Shaping an antibody against an ABM domain protein

The target is an ABM domain-containing protein from Alphaproteobacteria, and the sequence used here may be just one domain of it. The site is a mostly helical surface, rich in alanine and glycine, together with the neighbouring loops and strands.

Target sequence: MAKIVISAQIDLDPAKREEALKSAQKWIDGALSQDGCIHYDWSADLNNPARVNVFEEWESEESLAHHFANKEYAGMLAHMGSFGIENAVSKKYRVDAEGPVYNAEGKPSEQFD

The binder is an antibody Fv, a pair of heavy-chain and light-chain variable domains whose binding loops are called CDRs.

Starting design: VH: QVQLVQSGAEVKKPGSSVKVSCKASGYTFDKYFSHWVRQAPGQGLEWIGVILPELDVEAYNQKFKGRATITADKSTSTAYMELSSLRSEDTAVYYCARNPFEETYPEDSSLVWGQGTLVTVSS VL: QIQLTQSPSSLSASVGDRVTITCSASSSINYVYWYQQKPGKAPKAWIYKTSNLQSGVPSRFSGSGSGTDYTLTISSLQPEDFATYYCQQSLFFLLTFGGGTKVEIK

Residues are numbered sequentially along each chain, not by an antibody numbering scheme. Every structure and binding outcome here comes from computation rather than experiment.

At the start, CDR-H2 rests against target Lys71, Ala74 and Ala78, while CDR-L3 covers a patch that includes target Leu77, Gly81 and Ile85. Each design makes one or more swaps in the baseline, meaning the best design so far, and is compared with it.

1. What does heavy-chain Glu102Leu do in CDR-H3? The design is predicted to bind more tightly. The glutamate has no lasting contact with the target, whereas leucine settles against target Ala69. Elsewhere, light-chain Phe92 picks up target Met80. An alanine methyl group offers nothing to a negative charge, so a nonpolar neighbour probably suits it better. Leu102 joins the baseline.

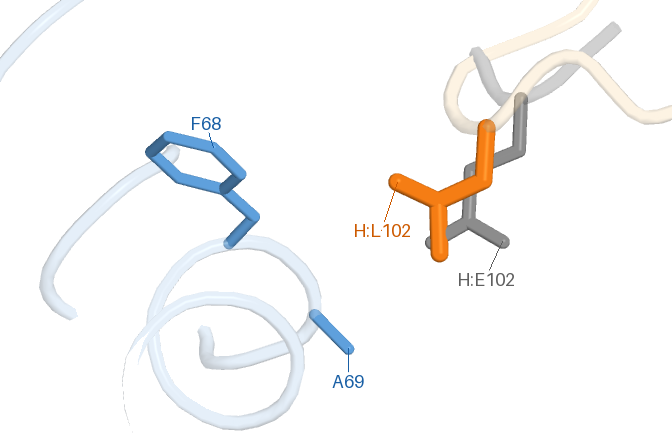
Heavy-chain Glu102Leu beside target Phe68 and Ala69, with the old side chain in gray, the new one in orange and target residues in blue. The close-ups each come from a single predicted structure, whose polar contacts are dashed; a bond that most other predictions lack is treated as absent in the text.

2. How does light-chain Phe92Val fare in CDR-L3? Predicted binding is far weaker. In the baseline, the phenyl ring lies among target Ile10, Leu77, Met80, Gly81 and Ile85, a largely hydrophobic cluster. The valine design cannot be placed reliably on the target, so its contacts are unknown. A short, branched side chain plausibly cannot span this patch, and Phe92 stays.

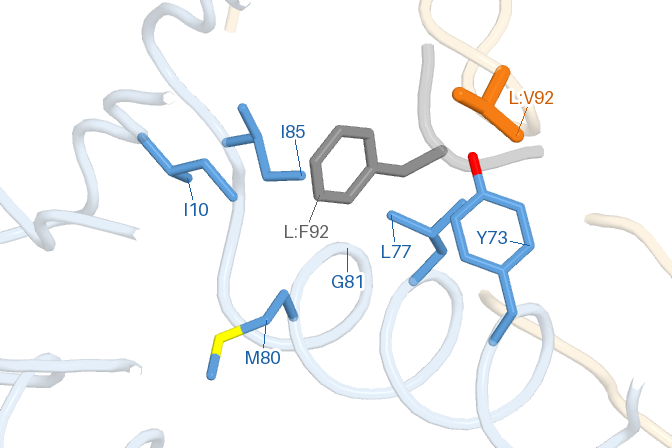
Light-chain Phe92Val with target Ile10, Tyr73, Leu77, Met80, Gly81 and Ile85.

3. What comes of combining heavy-chain Leu55Glu and Phe101Leu with light-chain Phe93Met? This design is predicted to bind much more weakly. Before the swaps, Leu55 in CDR-H2 touches target Lys71, Phe101 in CDR-H3 touches target Ala74, and Phe93 in CDR-L3 covers target Ala74, Leu77 and Ala78. Afterwards there is no trustworthy model of the complex. Glutamate near lysine may look attractive, but with three loops altered together, no swap can be judged separately. None is kept.

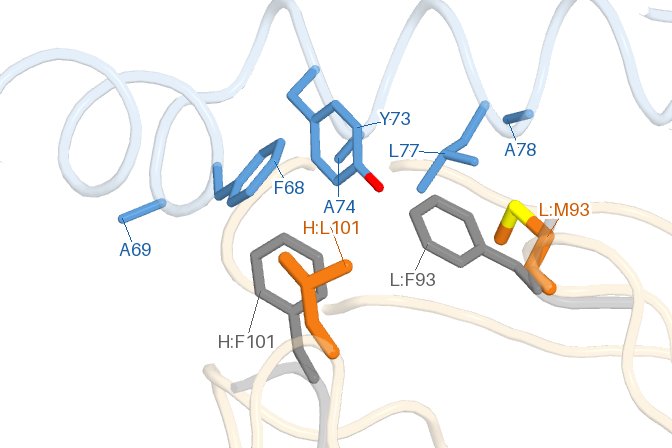
Light-chain Phe93Met and heavy-chain Phe101Leu near target Ala69, Tyr73, Ala74, Leu77 and Ala78.

4. What happens with heavy-chain Val57Trp in CDR-H2? Predicted binding becomes much weaker. Valine sits against Ala74 on the target helix, and the tryptophan design has no dependable placement. The large indole ring may simply need more room than this spot offers. The baseline keeps its valine.

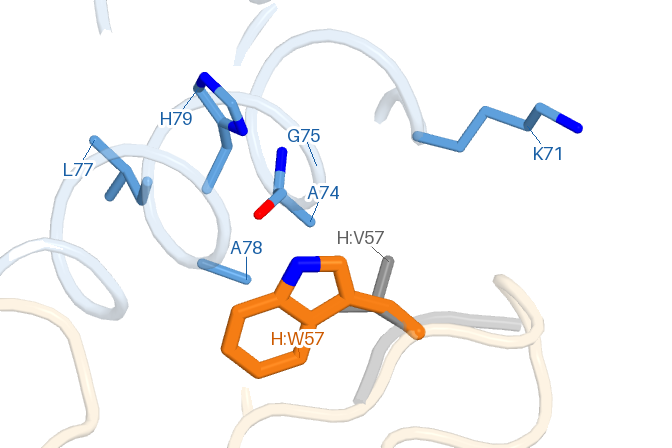
Heavy-chain Val57Trp laid onto the baseline's pose, near target Lys71, Ala74, Gly75 and Ala78.

5. What about three light-chain tyrosines, Ser28Tyr, Phe92Tyr and Leu94Tyr? Together they make predicted binding far weaker. In the baseline, Ser28 in CDR-L1 only grazes target Asn87, while in CDR-L3, Phe92 occupies the hydrophobic cluster and Leu94 meets target Gly81. The new arrangement is too uncertain to read. Added bulk could be responsible, as could a hydroxyl pushed among nonpolar groups, and all three swaps are dropped.

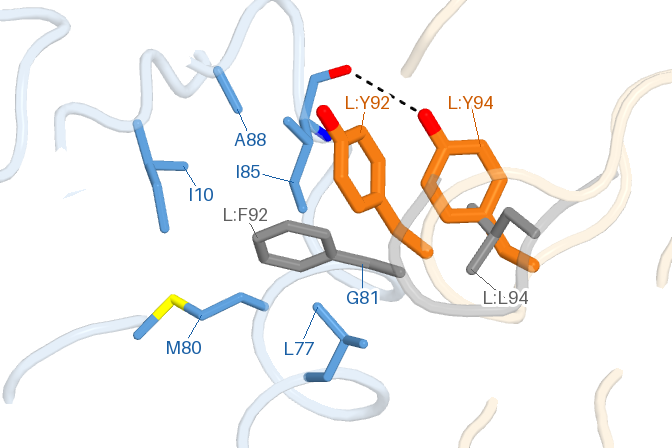
Light-chain Phe92Tyr and Leu94Tyr with target Ile10, Leu77, Met80, Gly81 and Ile85.

6. How does light-chain Ser27Gln play out in CDR-L1? The antibody is predicted to bind far more weakly. Serine hydrogen-bonds to the backbone of target Glu86 and rests against target Asn87, but the glutamine design yields no reliable complex. Although glutamine can also form hydrogen bonds, its polar end sits farther out, which probably suits this close approach poorly. Ser27 remains.

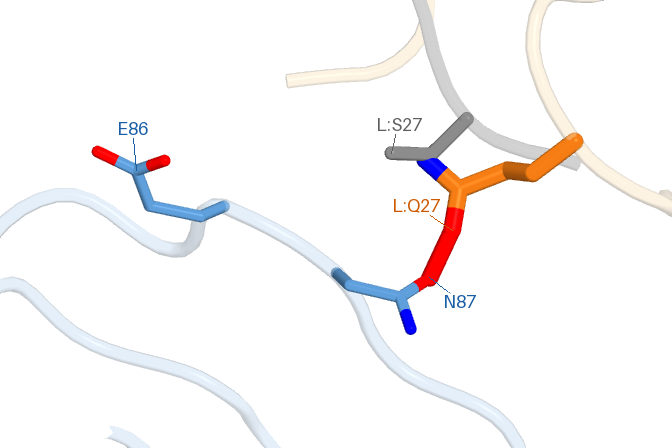
Light-chain Ser27Gln beside target Glu86 and Asn87.

7. What is the effect of light-chain Phe92Asp? Predicted binding is much weaker, and the baseline stands. The ring that lies against target Ile10, Leu77, Met80, Gly81 and Ile85 gives way to a short, charged group whose position cannot be established. Burying a carboxylate without polar partners is costly, a likely penalty on top of losing the ring.

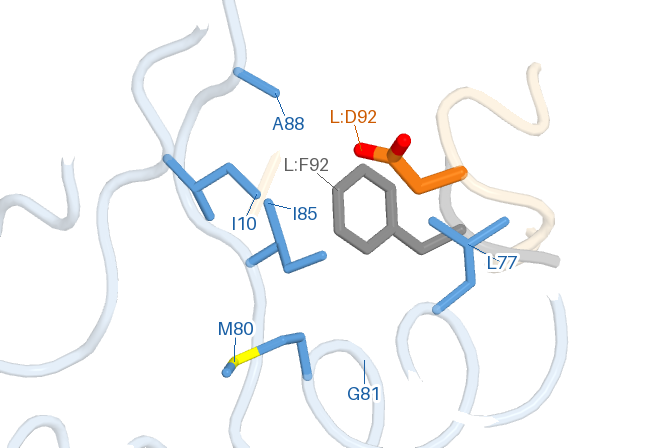
Light-chain Phe92Asp with target Ile10, Leu77, Met80, Ile85 and Ala88.

8. Where does light-chain Phe93Leu lead? It gives stronger predicted binding. Phenylalanine touches target Ala74, Leu77 and Ala78, and leucine keeps Leu77 and Ala78 while letting go of Ala74. The contacts alone do not explain the gain, though a smaller hydrophobic side chain may sit more comfortably against the helix. Leu93 is carried forward.

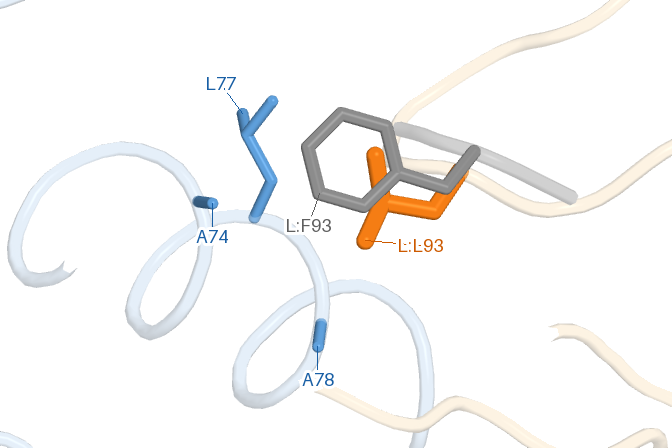
Light-chain Phe93Leu beside target Ala74, Leu77 and Ala78.

9. How do heavy-chain Leu55Ile and light-chain Leu91Tyr and Phe92Tyr work out together? The combination is predicted to bind much more weakly and is set aside. In the baseline, Leu55 meets target Lys71, Leu91 in CDR-L3 lies against target Ile85 and Ala88, and Phe92 sits in its cluster. No credible structure shows where the replacements go. Phe92Tyr is shared with design 5, which makes it a suspect, but neither design isolates it.

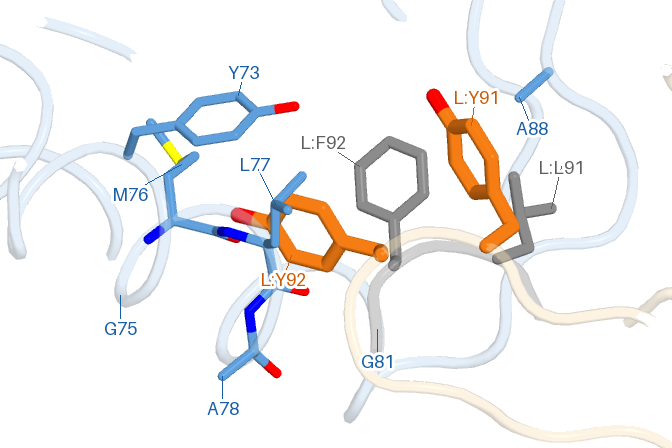
Light-chain Phe92Tyr and Leu91Tyr laid onto the baseline's pose, near target Tyr73, Leu77, Gly81 and Ala88.

10. What does heavy-chain Ala59Leu do in CDR-H2? Predicted binding is essentially unchanged. Alanine touches target Ala78, and leucine extends that reach to target Gly81 and Ser82. Touching more of the target evidently need not help, and the contacts do not reveal why. The baseline retains Ala59.

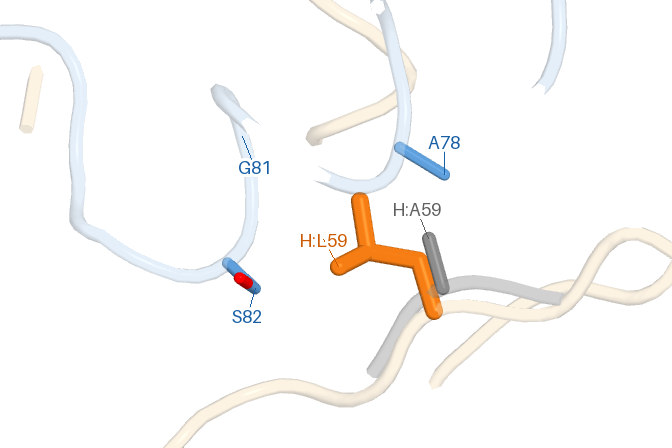
Heavy-chain Ala59Leu beside target Ala78, Gly81 and Ser82.

11. How does light-chain Phe92Leu compare with the baseline? It is predicted to bind far more weakly. Phenylalanine reaches target Ile10, Leu77, Met80 and Ile85, while the leucine design's placement is uncertain. Since leucine is also hydrophobic, this suggests that the ring's size and flat shape matter too. Phe92 is kept.

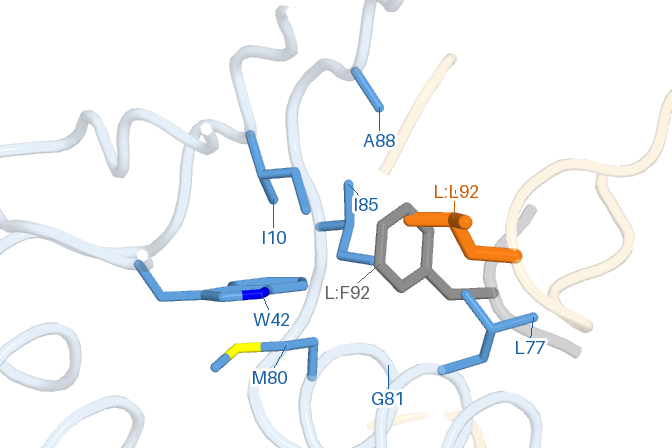
Light-chain Phe92Leu with target Ile10, Trp42, Leu77, Met80 and Ile85.

12. What if light-chain Phe92Leu comes with heavy-chain Leu55Phe and Leu102Val? Predicted binding is weaker, though the drop is smaller than with Phe92Leu alone. Light-chain Leu92 holds on to target Leu77 and Ile85 but misses Ile10 and Met80. On the heavy chain, Phe55 adds target Ala69 and Asn70 to the existing Lys71 contact, Val102 still meets target Ala69, and Phe101 gains target Tyr73. The heavy-chain swaps may partly offset the missing ring, but the baseline does not change.

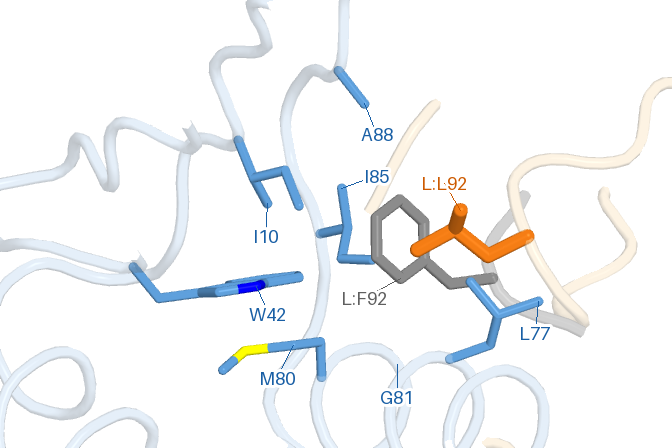
Light-chain Phe92Leu in the combined design, with target Ile10, Leu77, Met80 and Ile85.

13. And what does heavy-chain Leu55Phe do alone? The design is predicted to bind more tightly. Leucine touches only target Lys71, whereas phenylalanine lies against both Asn70 and Lys71. A broad ring can rest along the carbon portions of polar side chains, which may be the benefit here. Phe55 enters the baseline.

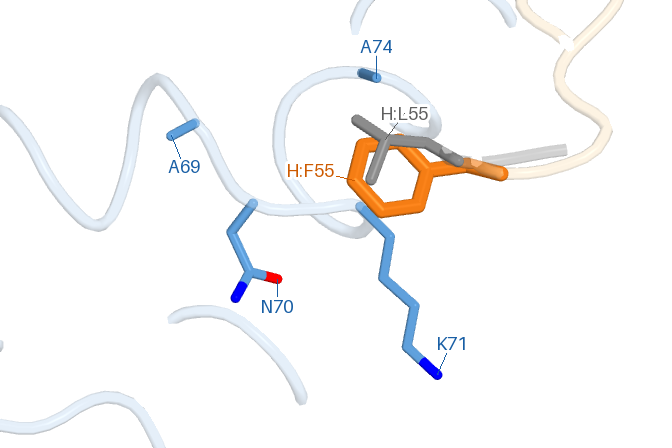
Heavy-chain Leu55Phe near target Ala69, Asn70, Lys71 and Ala74.

14. What follows from heavy-chain Phe55Trp with light-chain Leu93Val and Leu94Arg? Predicted binding is stronger, and all three swaps are kept. Trp55 preserves the contacts with target Asn70 and Lys71, and Val93 those with target Leu77 and Ala78. Arg94 touches target Gly81 as leucine does and adds a hydrogen bond to the backbone of target Ser82. Elsewhere, light-chain Gln1 gains contact with target Gly84 and a hydrogen bond to the Ile85 backbone, while heavy-chain Val57 loses target Ala74 and light-chain Leu91 loses target Ala88. The new hydrogen bonds may help, but no single swap can take the credit.

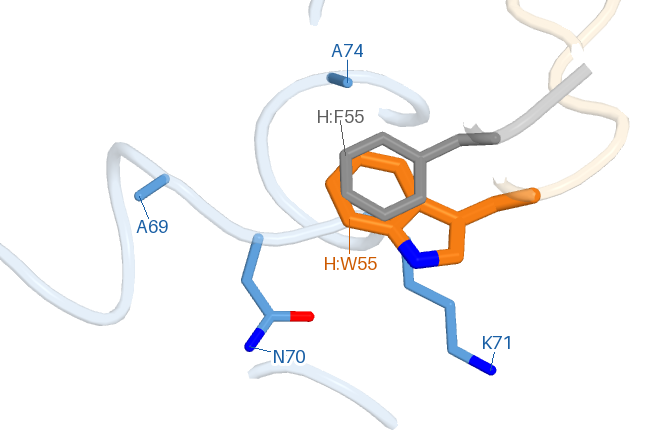
Heavy-chain Phe55Trp near target Ala69, Asn70, Lys71 and Ala74.

Design 14 is the best overall and is predicted to bind far more tightly than the start. It carries heavy-chain Leu55Trp and Glu102Leu, plus light-chain Phe93Val and Leu94Arg.

Final design: VH: QVQLVQSGAEVKKPGSSVKVSCKASGYTFDKYFSHWVRQAPGQGLEWIGVILPEWDVEAYNQKFKGRATITADKSTSTAYMELSSLRSEDTAVYYCARNPFLETYPEDSSLVWGQGTLVTVSS VL: QIQLTQSPSSLSASVGDRVTITCSASSSINYVYWYQQKPGKAPKAWIYKTSNLQSGVPSRFSGSGSGTDYTLTISSLQPEDFATYYCQQSLFVRLTFGGGTKVEIK

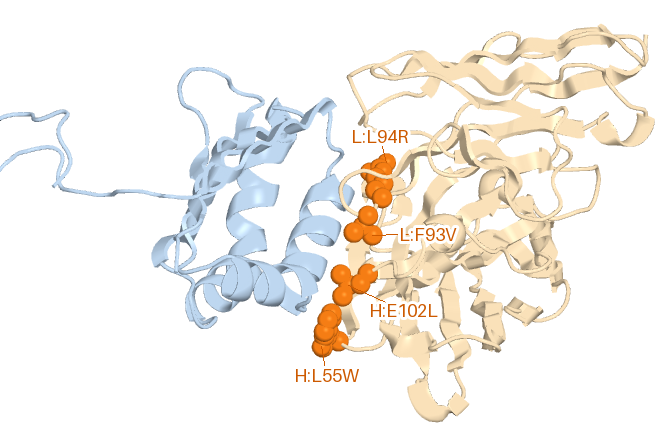
The whole final complex, with the target in pale blue, the binder in pale orange and side chains that differ from the start as orange spheres.

So what does this target want from a binder? The predictions favor phenylalanine at light-chain 92, spanning target Ile10, Leu77, Met80 and Ile85. Beside it, they favor a smaller aliphatic residue at light-chain 93, against target Leu77 and Ala78. On the heavy chain, they prefer an aromatic ring at 55 over target Asn70 and Lys71, and a nonpolar residue such as leucine at 102, which shares target Ala69 with Phe101.

Hydrogen bonds to the target backbone complete the modelled interface: light-chain Ser27 reaches Glu86, light-chain Gln1 and Ile2 reach Ile85, and heavy-chain Gln62 and light-chain Arg94 reach Ser82. That arginine, like light-chain Val93 and heavy-chain Trp55, is supported only as part of a combination.

The predictions argue against a smaller or charged residue at light-chain 92 and, less certainly, tyrosine there. They also favor keeping light-chain 27 and heavy-chain 57 small, avoiding glutamine at the first and tryptophan at the second.